Side-chain edits in a nanobody against IraM

The starting design is a 123-residue nanobody modelled against the anti-adapter protein IraM from Enterobacteriaceae. It sits across several of the target's strands and a neighbouring helix, using all three CDR loops and some framework. All structures and outcomes here are model predictions, and experiments might show something different.

IraM sequence: MEWSVENNLVCPTTGTAFALTSGAENLKFILWYKGDYFLRTGSVISPEDSGVLANGKKRNIKILHVFPYSNALWASFHNRIDCPGNGVVTINHCARQQQCVFTLCPYGARTVTG

Starting nanobody: EVQLVESGGGVVQPGGSLRLSCAASGFTVSTWYMYWYRQAAGIERELIASINRDGIIFYVDSVKGRFTISRDNSENTMYLQMNSLRAEDTGLYYCAALRGSSNVSPSGLKLYWGQGTLVTVSS

Predicted structure:
Amino acid sequence: MEWSVENNLVCPTTGTAFALTSGAENLKFILWYKGDYFLRTGSVISPEDSGVLANGKKRNIKILHVFPYSNALWASFHNRIDCPGNGVVTINHCARQQQCVFTLCPYGARTVTG
Amino acid sequence: EVQLVESGGGVVQPGGSLRLSCAASGFTVSTWYMYWYRQAAGIERELIASINRDGIIFYVDSVKGRFTISRDNSENTMYLQMNSLRAEDTGLYYCAALRGSSNVSPSGLKLYWGQGTLVTVSS
């Protein structure tokens, strides 16, 4: 069974992410995960024993928790997580350097020196 | 057959404590995702706490620091220790379970519910 990623929130303080996923028959879950690959809107995923297939390729993704979707729960994650790359199509430069644990930005943004 | 039975609800004063239990059958609690929800009158059920197969725990902000989720695999039971209770904690408390295997089919992602236990916080 394949699941579509509808949205993804990178958490810059923990190095983890939350993916809003949907499958057949309106099943929706929020995946809390970490790894060296970050899901994007439109990714197609399949869980496996040792990770996740994303767009047909195995990725080093560890699922930390699974939450049944609710609008209120997703909104609470979105409001608490403060990464400029969340919710934008393209980000070239990131002005936030506080508390970001990523040396390479999951969104590919360059650090703005100030 | 998967069953979840909550117990431990009751009437307590503000500032008081209660411990809820969720006895499980048909599966081992440490092998599934386990959740506590609550439902106040006129409101949809809300997630308040959860624990995964590896013991990774999540709390919503409104209960963090006051509530503690735990499990006892020898009793096949999940618990919710509720301290410093407030009037707004009044409601029906449900346990829920989800099989969280990376191999799950769509039918294996079913969320199972208990019947609920009532907690009333009042003077």

Residues are numbered sequentially along each chain, without an antibody numbering scheme. CDR1 and CDR2 gather around the IraM strand running from Lys62 to Pro68. CDR3 reaches toward the target's hydrophobic Trp3, Phe29 and Pro47 and its acidic Glu48 and Asp49. Each mutant is compared with the baseline, meaning the best design so far.

Ser50, in the binder's CDR2, hydrogen-bonds to IraM's His65. If we introduce S50F, should we expect the binder to improve? No, expect a steep decline. The mutant cannot be placed reliably on the target, so its contacts are unknown. A phenyl ring probably needs more room than this site offers, and it cannot replace serine's hydrogen bond.

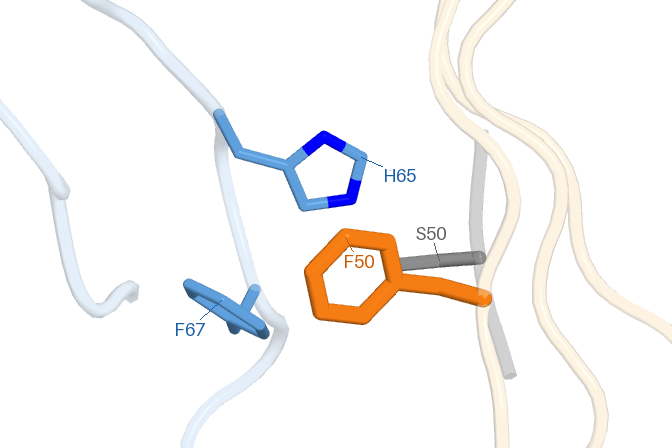
S50F is shown with the old side chain in gray, the new one in orange, and target residues His65 and Phe67 in blue. Each close-up shows one of several predicted models, with close polar atoms joined by dashes; the text follows the consensus of the predictions, so the two can differ.

In CDR3, Leu109 rests against the target's Trp3 and Phe29. Would L109N strengthen the binder's grip? No, predicted binding stays roughly where it was. Asn109 meets IraM's Leu27 instead, while binder Pro106 shifts from the target's Met1 to Phe29 and Val66, perhaps making up for the missing leucine.

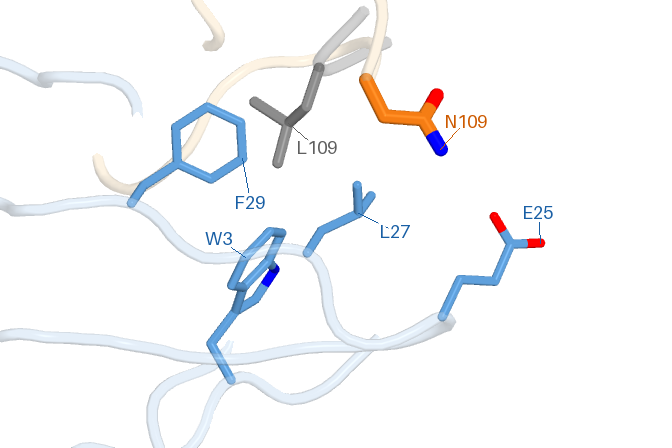
L109N is shown with target residues Trp3, Glu25, Leu27 and Phe29.

The binder's Ile51 only grazes target His65. Is I51L a predicted upgrade over the baseline? No, it's a sideways move. Leu51 hydrogen-bonds to His65 through its backbone, while binder Asn103 loses a bond to target Asp49. The two similar hydrophobic side chains seem interchangeable here.

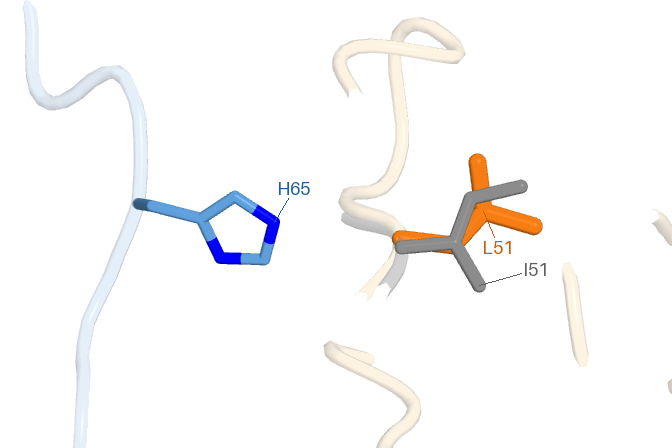
I51L is shown beside target His65.

Back at binder Leu109, which lies against IraM's Trp3 and Phe29, does L109Q improve predicted binding? No, it's roughly neutral. Gln109 contacts the target's Met1 and Leu27, and binder Pro106 lets go of Met1. With both polar replacements tolerated, leucine's hydrophobic contact appears to contribute little.

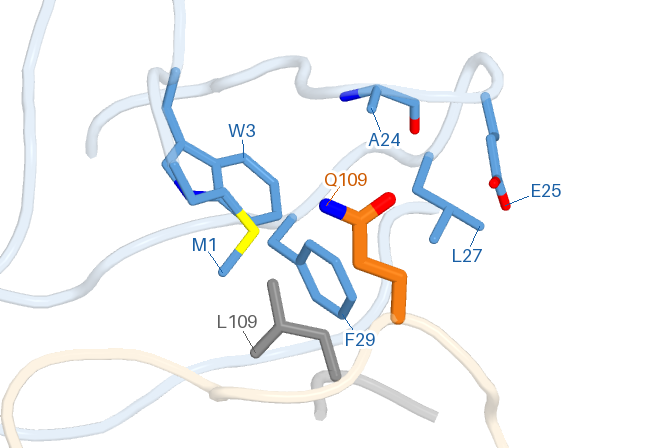
L109Q is shown with target residues including Met1, Trp3, Leu27 and Phe29.

Tyr33 in CDR1 leans on the target's His65 and Val66. Should we expect Y33T to improve the binder? No, expect no meaningful change. The shorter threonine hardly reaches either residue, but the backbone of binder Ile56 gains a hydrogen bond to His65, which may offset the loss of the ring.

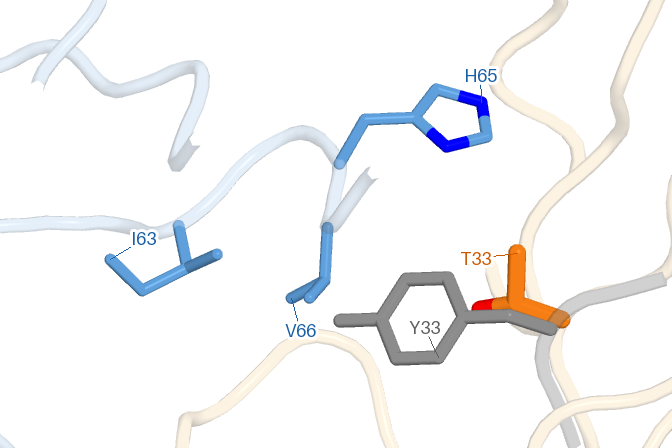
Y33T is shown with target residues Ile63, His65 and Val66.

The binder's Ser102 touches IraM's Pro47 and Glu48 and hydrogen-bonds to the backbone of Glu48 and Asp49. Would S102R tighten the grip? No, modelled binding is about the same. Arg102 trades those contacts for packing against Asp49. Despite their opposite charges, no salt bridge appears, which may be why arginine brings no benefit.

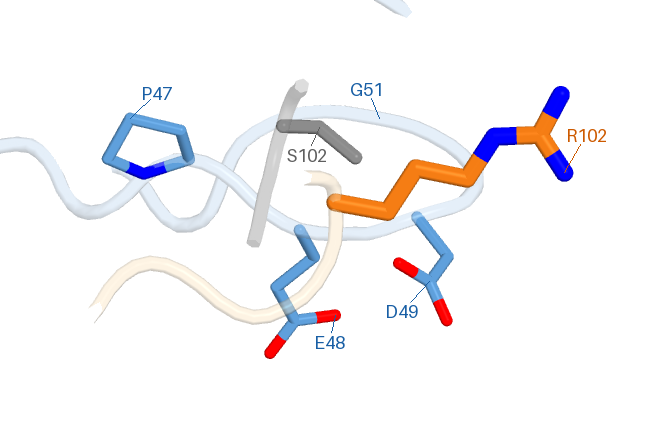
S102R is shown with target residues Pro47, Glu48, Asp49 and Gly51.

Next door, binder Asn103 hydrogen-bonds to both the backbone and the side chain of target Asp49. Is N103H an upgrade? No, it is predicted to be level with the baseline. His103 makes no lasting contact with IraM, suggesting that the original bonds are worth little, as is common where water can take their place.

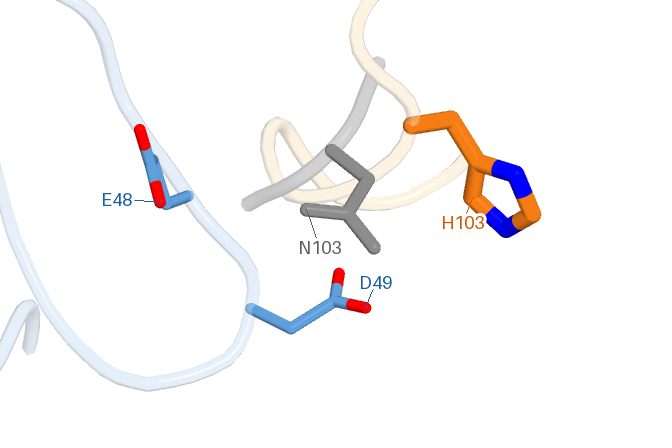
N103H is shown with target residues Glu48 and Asp49.

Asn52 in CDR2 hydrogen-bonds to the backbone of IraM's Leu64 and sits against His65. Does N52S improve predicted binding? Yes, and the edit joins the baseline. Ser52 keeps those contacts and adds a hydrogen bond from its own backbone to His65, although binder Asn103 loses a bond to target Asp49. A smaller polar side chain may let the loop fit more comfortably against the strand.

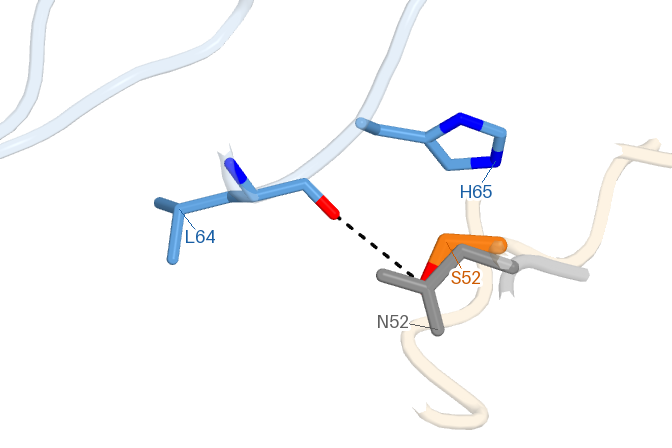
N52S is shown with target residues Leu64 and His65.

Ser105 in CDR3 just brushes the target's Met1. If we introduce S105N, should we expect a gain? No, expect much the same result. Asn105 finds no consistent partner on IraM, so this position is probably too peripheral for a modest polar swap to matter.

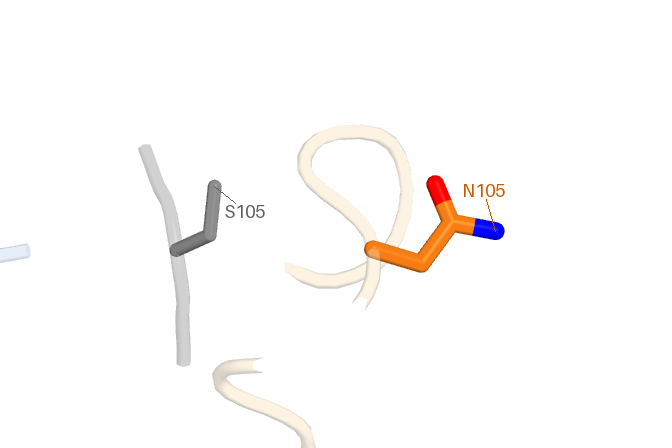
S105N is shown with the old binder laid onto the new pose and no target residue close enough to draw.

Binder Ser50 still offers its hydroxyl to target His65. Would S50V strengthen the hold on IraM? No, it weakens the predicted grip. Val50 nestles against His65 and Phe67, but the hydrogen bond is gone, as is the one from binder Ser52 to the target's Leu64 backbone. Taken with S50F, this suggests that the site needs a small polar residue.

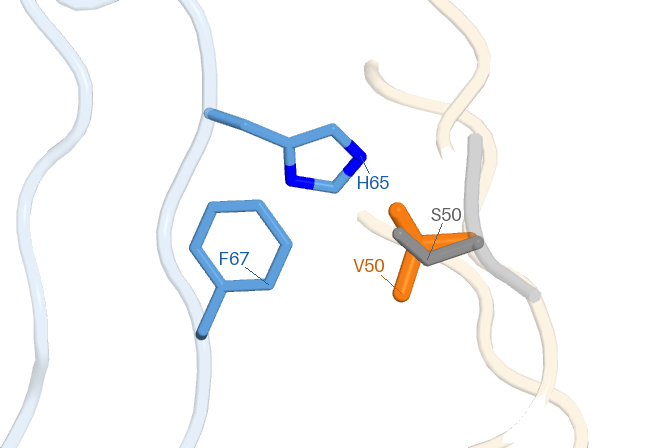
S50V is shown with target residues His65 and Phe67.

Ser101 in CDR3 makes only glancing contact with IraM's Asp49. Is S101L an upgrade for binding? Yes, it's a predicted upgrade, and the baseline becomes N52S/S101L. Leu101 settles among the target's Trp3, Phe29, Leu31, Pro47 and Val66, while binder Val104 gives up its contact with Pro47. The likely reason is that leucine buries a hydrophobic patch that serine is too short and polar to cover.

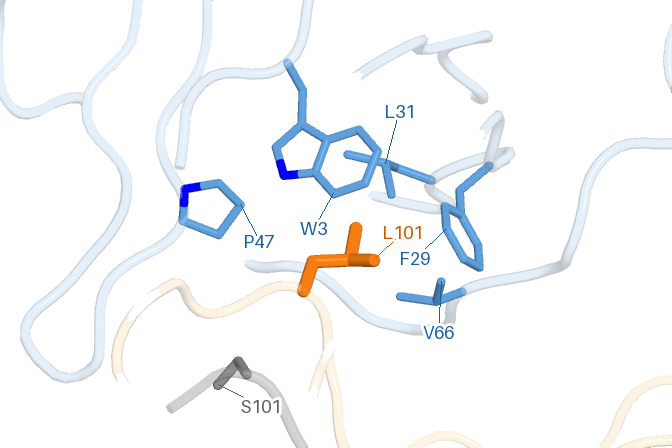
S101L is shown with target residues Trp3, Phe29, Leu31, Pro47 and Val66, with the old binder laid onto the new pose.

The binder's Lys110 has no regular contact with IraM. Does K110G improve computed binding? Yes, making N52S/S101L/K110G the baseline. Gly110 itself only skims target Leu27, but its surroundings change. Binder Leu98 reaches target Val66, Val104 meets target Trp3, and the Leu101 backbone hydrogen-bonds to that tryptophan. Meanwhile, binder Leu47 and Leu109 lose contact with IraM's Leu73 and Trp3, respectively. Glycine allows backbone angles that other residues resist, which may help CDR3 seat itself on the hydrophobic patch.

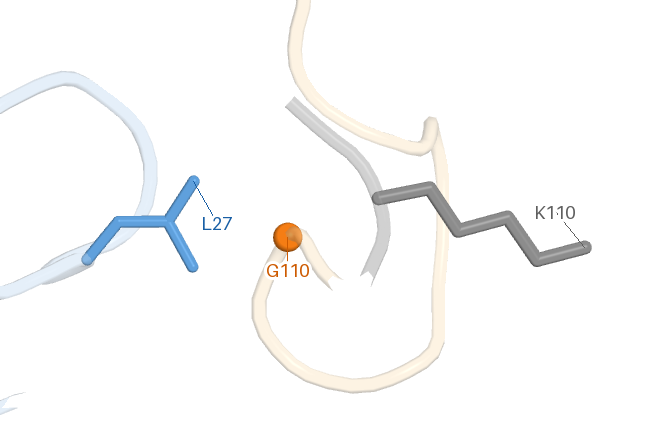
K110G is shown beside target Leu27.

Binder Ser52 hydrogen-bonds to the target's Leu64 backbone and, through its own backbone, to His65. Should we expect S52P to help? No, expect a large decline. Pro52 still touches His65, but those bonds disappear, along with the one from binder Ile56 to His65. Proline has neither a hydroxyl nor a backbone NH, and its rigid ring may also distort the loop.

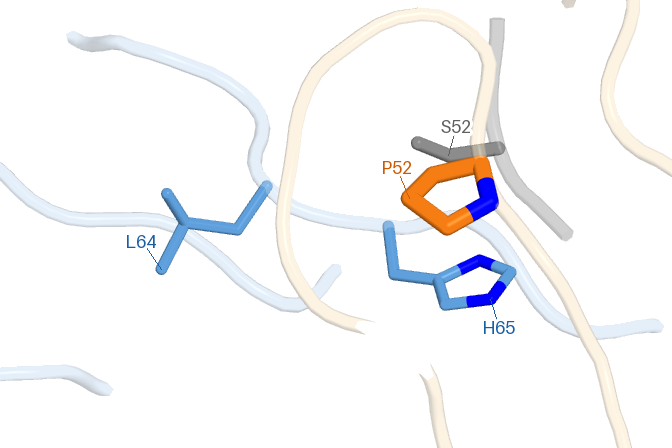
S52P is shown with target residues Leu64 and His65.

With the same serine tucked against IraM's Leu64 and His65, would S52E strengthen the grip? No, predicted binding is far weaker. No dependable bound arrangement emerges, leaving no contacts to inspect. A long, charged side chain plausibly has trouble fitting so close to the target's backbone.

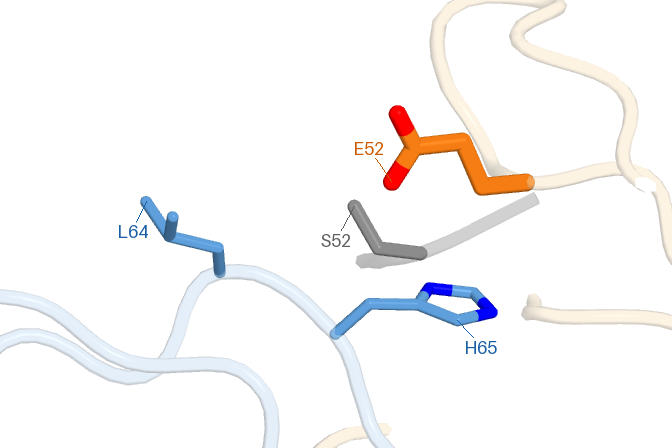
S52E is shown with target residues Leu64 and His65.

The ring of binder Tyr33 still lies over target His65 and Val66. Is Y33L an upgrade over the baseline? No, it's a predicted downgrade. Leu33 touches the same residues, and binder Leu47 gains packing against target Phe67 and Leu73. However, binder Ile56 and Leu101 lose their backbone hydrogen bonds, and Leu98 parts from target Val66. Since threonine is tolerated on an earlier baseline, the trouble may be a shift in seating caused by leucine's shape, more than the missing ring.

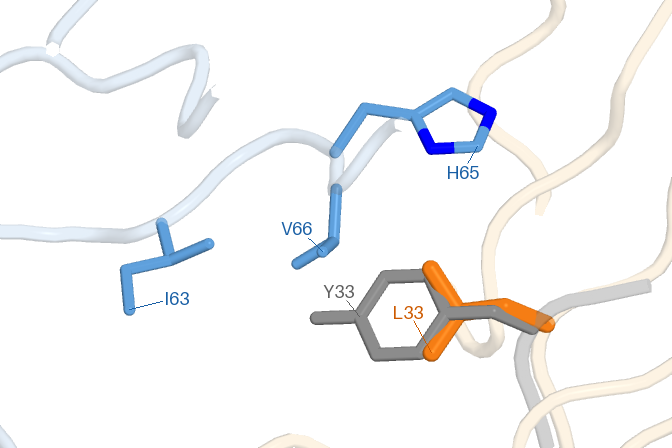
Y33L is shown with target residues Ile63, His65 and Val66.

S52N restores the starting asparagine at binder position 52, where serine bonds to IraM's Leu64 and His65. Does it improve binding? No, it makes predicted binding worse. Asn52 keeps all of serine's contacts, and the only loss is between binder Leu111 and target Phe29. The contacts therefore explain little, but serine is preferred in both backgrounds, possibly for its size.

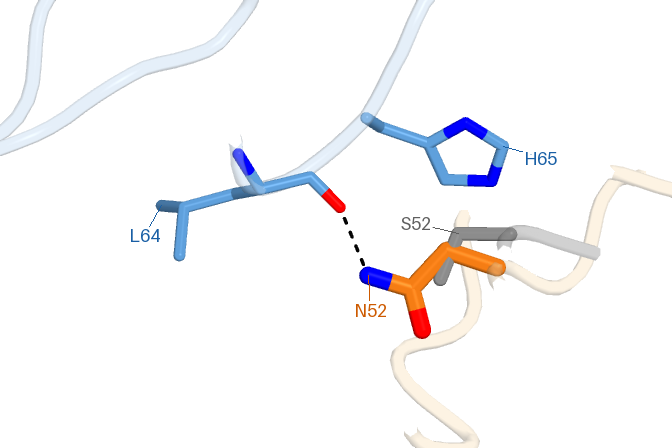
S52N is shown with target residues Leu64 and His65.

Leu98 in CDR3 presses against the target's Phe29 and Val66. If we introduce L98M, should we expect an improvement? No, expect little difference. Met98 keeps Phe29 and loses Val66, while binder Arg99 gains a salt bridge to target Asp49. The gain and loss may cancel.

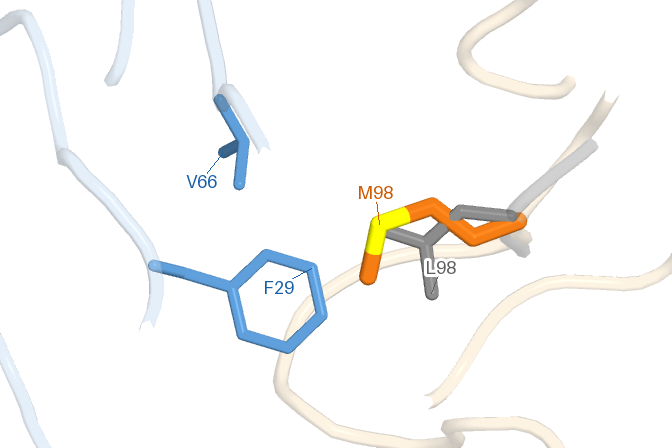
L98M is shown with target residues Phe29 and Val66.

In the current baseline, binder Leu109 has only faint contact with IraM's Leu27 and Phe29. Would L109N firm up the grip in this setting? No, predicted binding stays about where it was. Asn109 touches the same residues just as lightly, again suggesting that this side chain carries little of the interface.

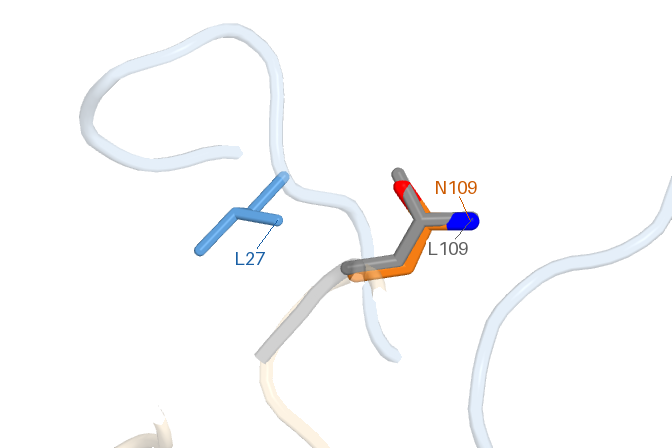
L109N is shown beside target Leu27.

Ile56 in CDR2 lies against the target's Trp32 and Leu64, and its backbone hydrogen-bonds to His65. Is I56N an upgrade? No, the prediction is a sideways move. Asn56 stays against Trp32 and bonds to the Leu64 backbone, apparently a fair exchange for the lost Leu64 packing and His65 bond.

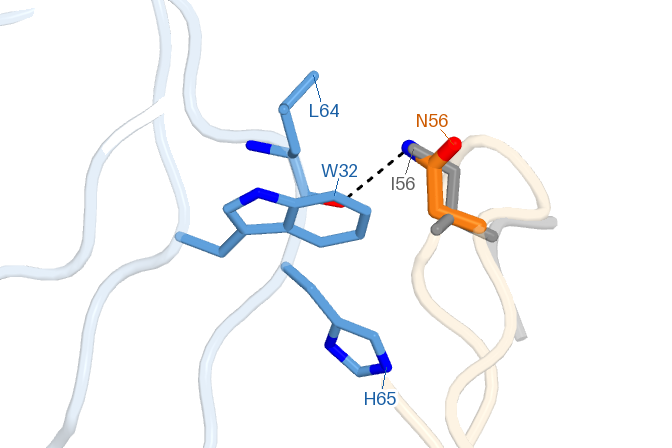
I56N is shown with target residues Trp32, Leu64 and His65.

The best design in the series is N52S/S101L/K110G. It ranks far above the start, and its interface is predicted with confidence.

Final nanobody: EVQLVESGGGVVQPGGSLRLSCAASGFTVSTWYMYWYRQAAGIERELIASISRDGIIFYVDSVKGRFTISRDNSENTMYLQMNSLRAEDTGLYYCAALRGLSNVSPSGLGLYWGQGTLVTVSS

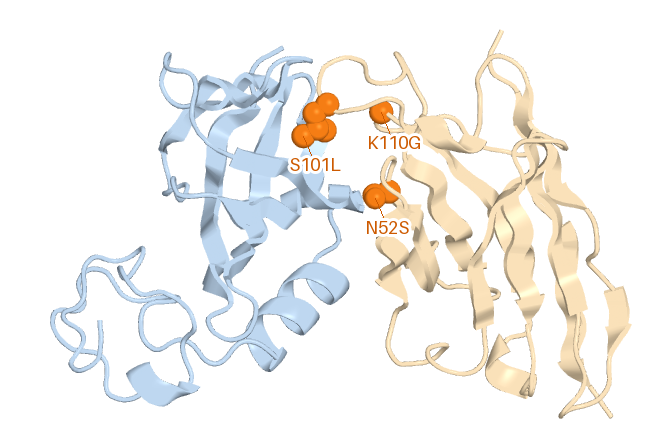
The final complex is shown with IraM in pale blue, the nanobody in pale orange and the N52S/S101L/K110G edits as orange spheres.

Against IraM, the predictions favor a close, hydrogen-bonded fit along the target's Leu64, His65 and Val66. Binder positions 50 and 52 both do best with serine. Avoid valine and especially phenylalanine at 50, and asparagine and especially proline or glutamate at 52. Tyrosine suits position 33, where threonine is tolerated in the starting design but leucine sets back the final one. Around this centre, binder Tyr35 bonds to the target's Val66 backbone, Phe58 meets target Phe67, Leu73 and Phe77, and Asp54 and Asp61 pair with target Lys62 and Arg80. These supporting residues are never varied, so their importance is untested.

In CDR3, the predictions favor a hydrophobic side chain such as leucine at 101 to cover the target's Trp3, Phe29, Pro47 and Val66, with binder Leu98, Val104 and Leu111 adding nonpolar contact nearby. They also favor glycine at 110, probably for the loop shape it permits. Binder positions 51, 56, 98, 102, 103, 105 and 109 accept the replacements tried with little effect. The clearest predicted preferences are small polar residues against IraM's strand and a well-seated leucine on its hydrophobic patch.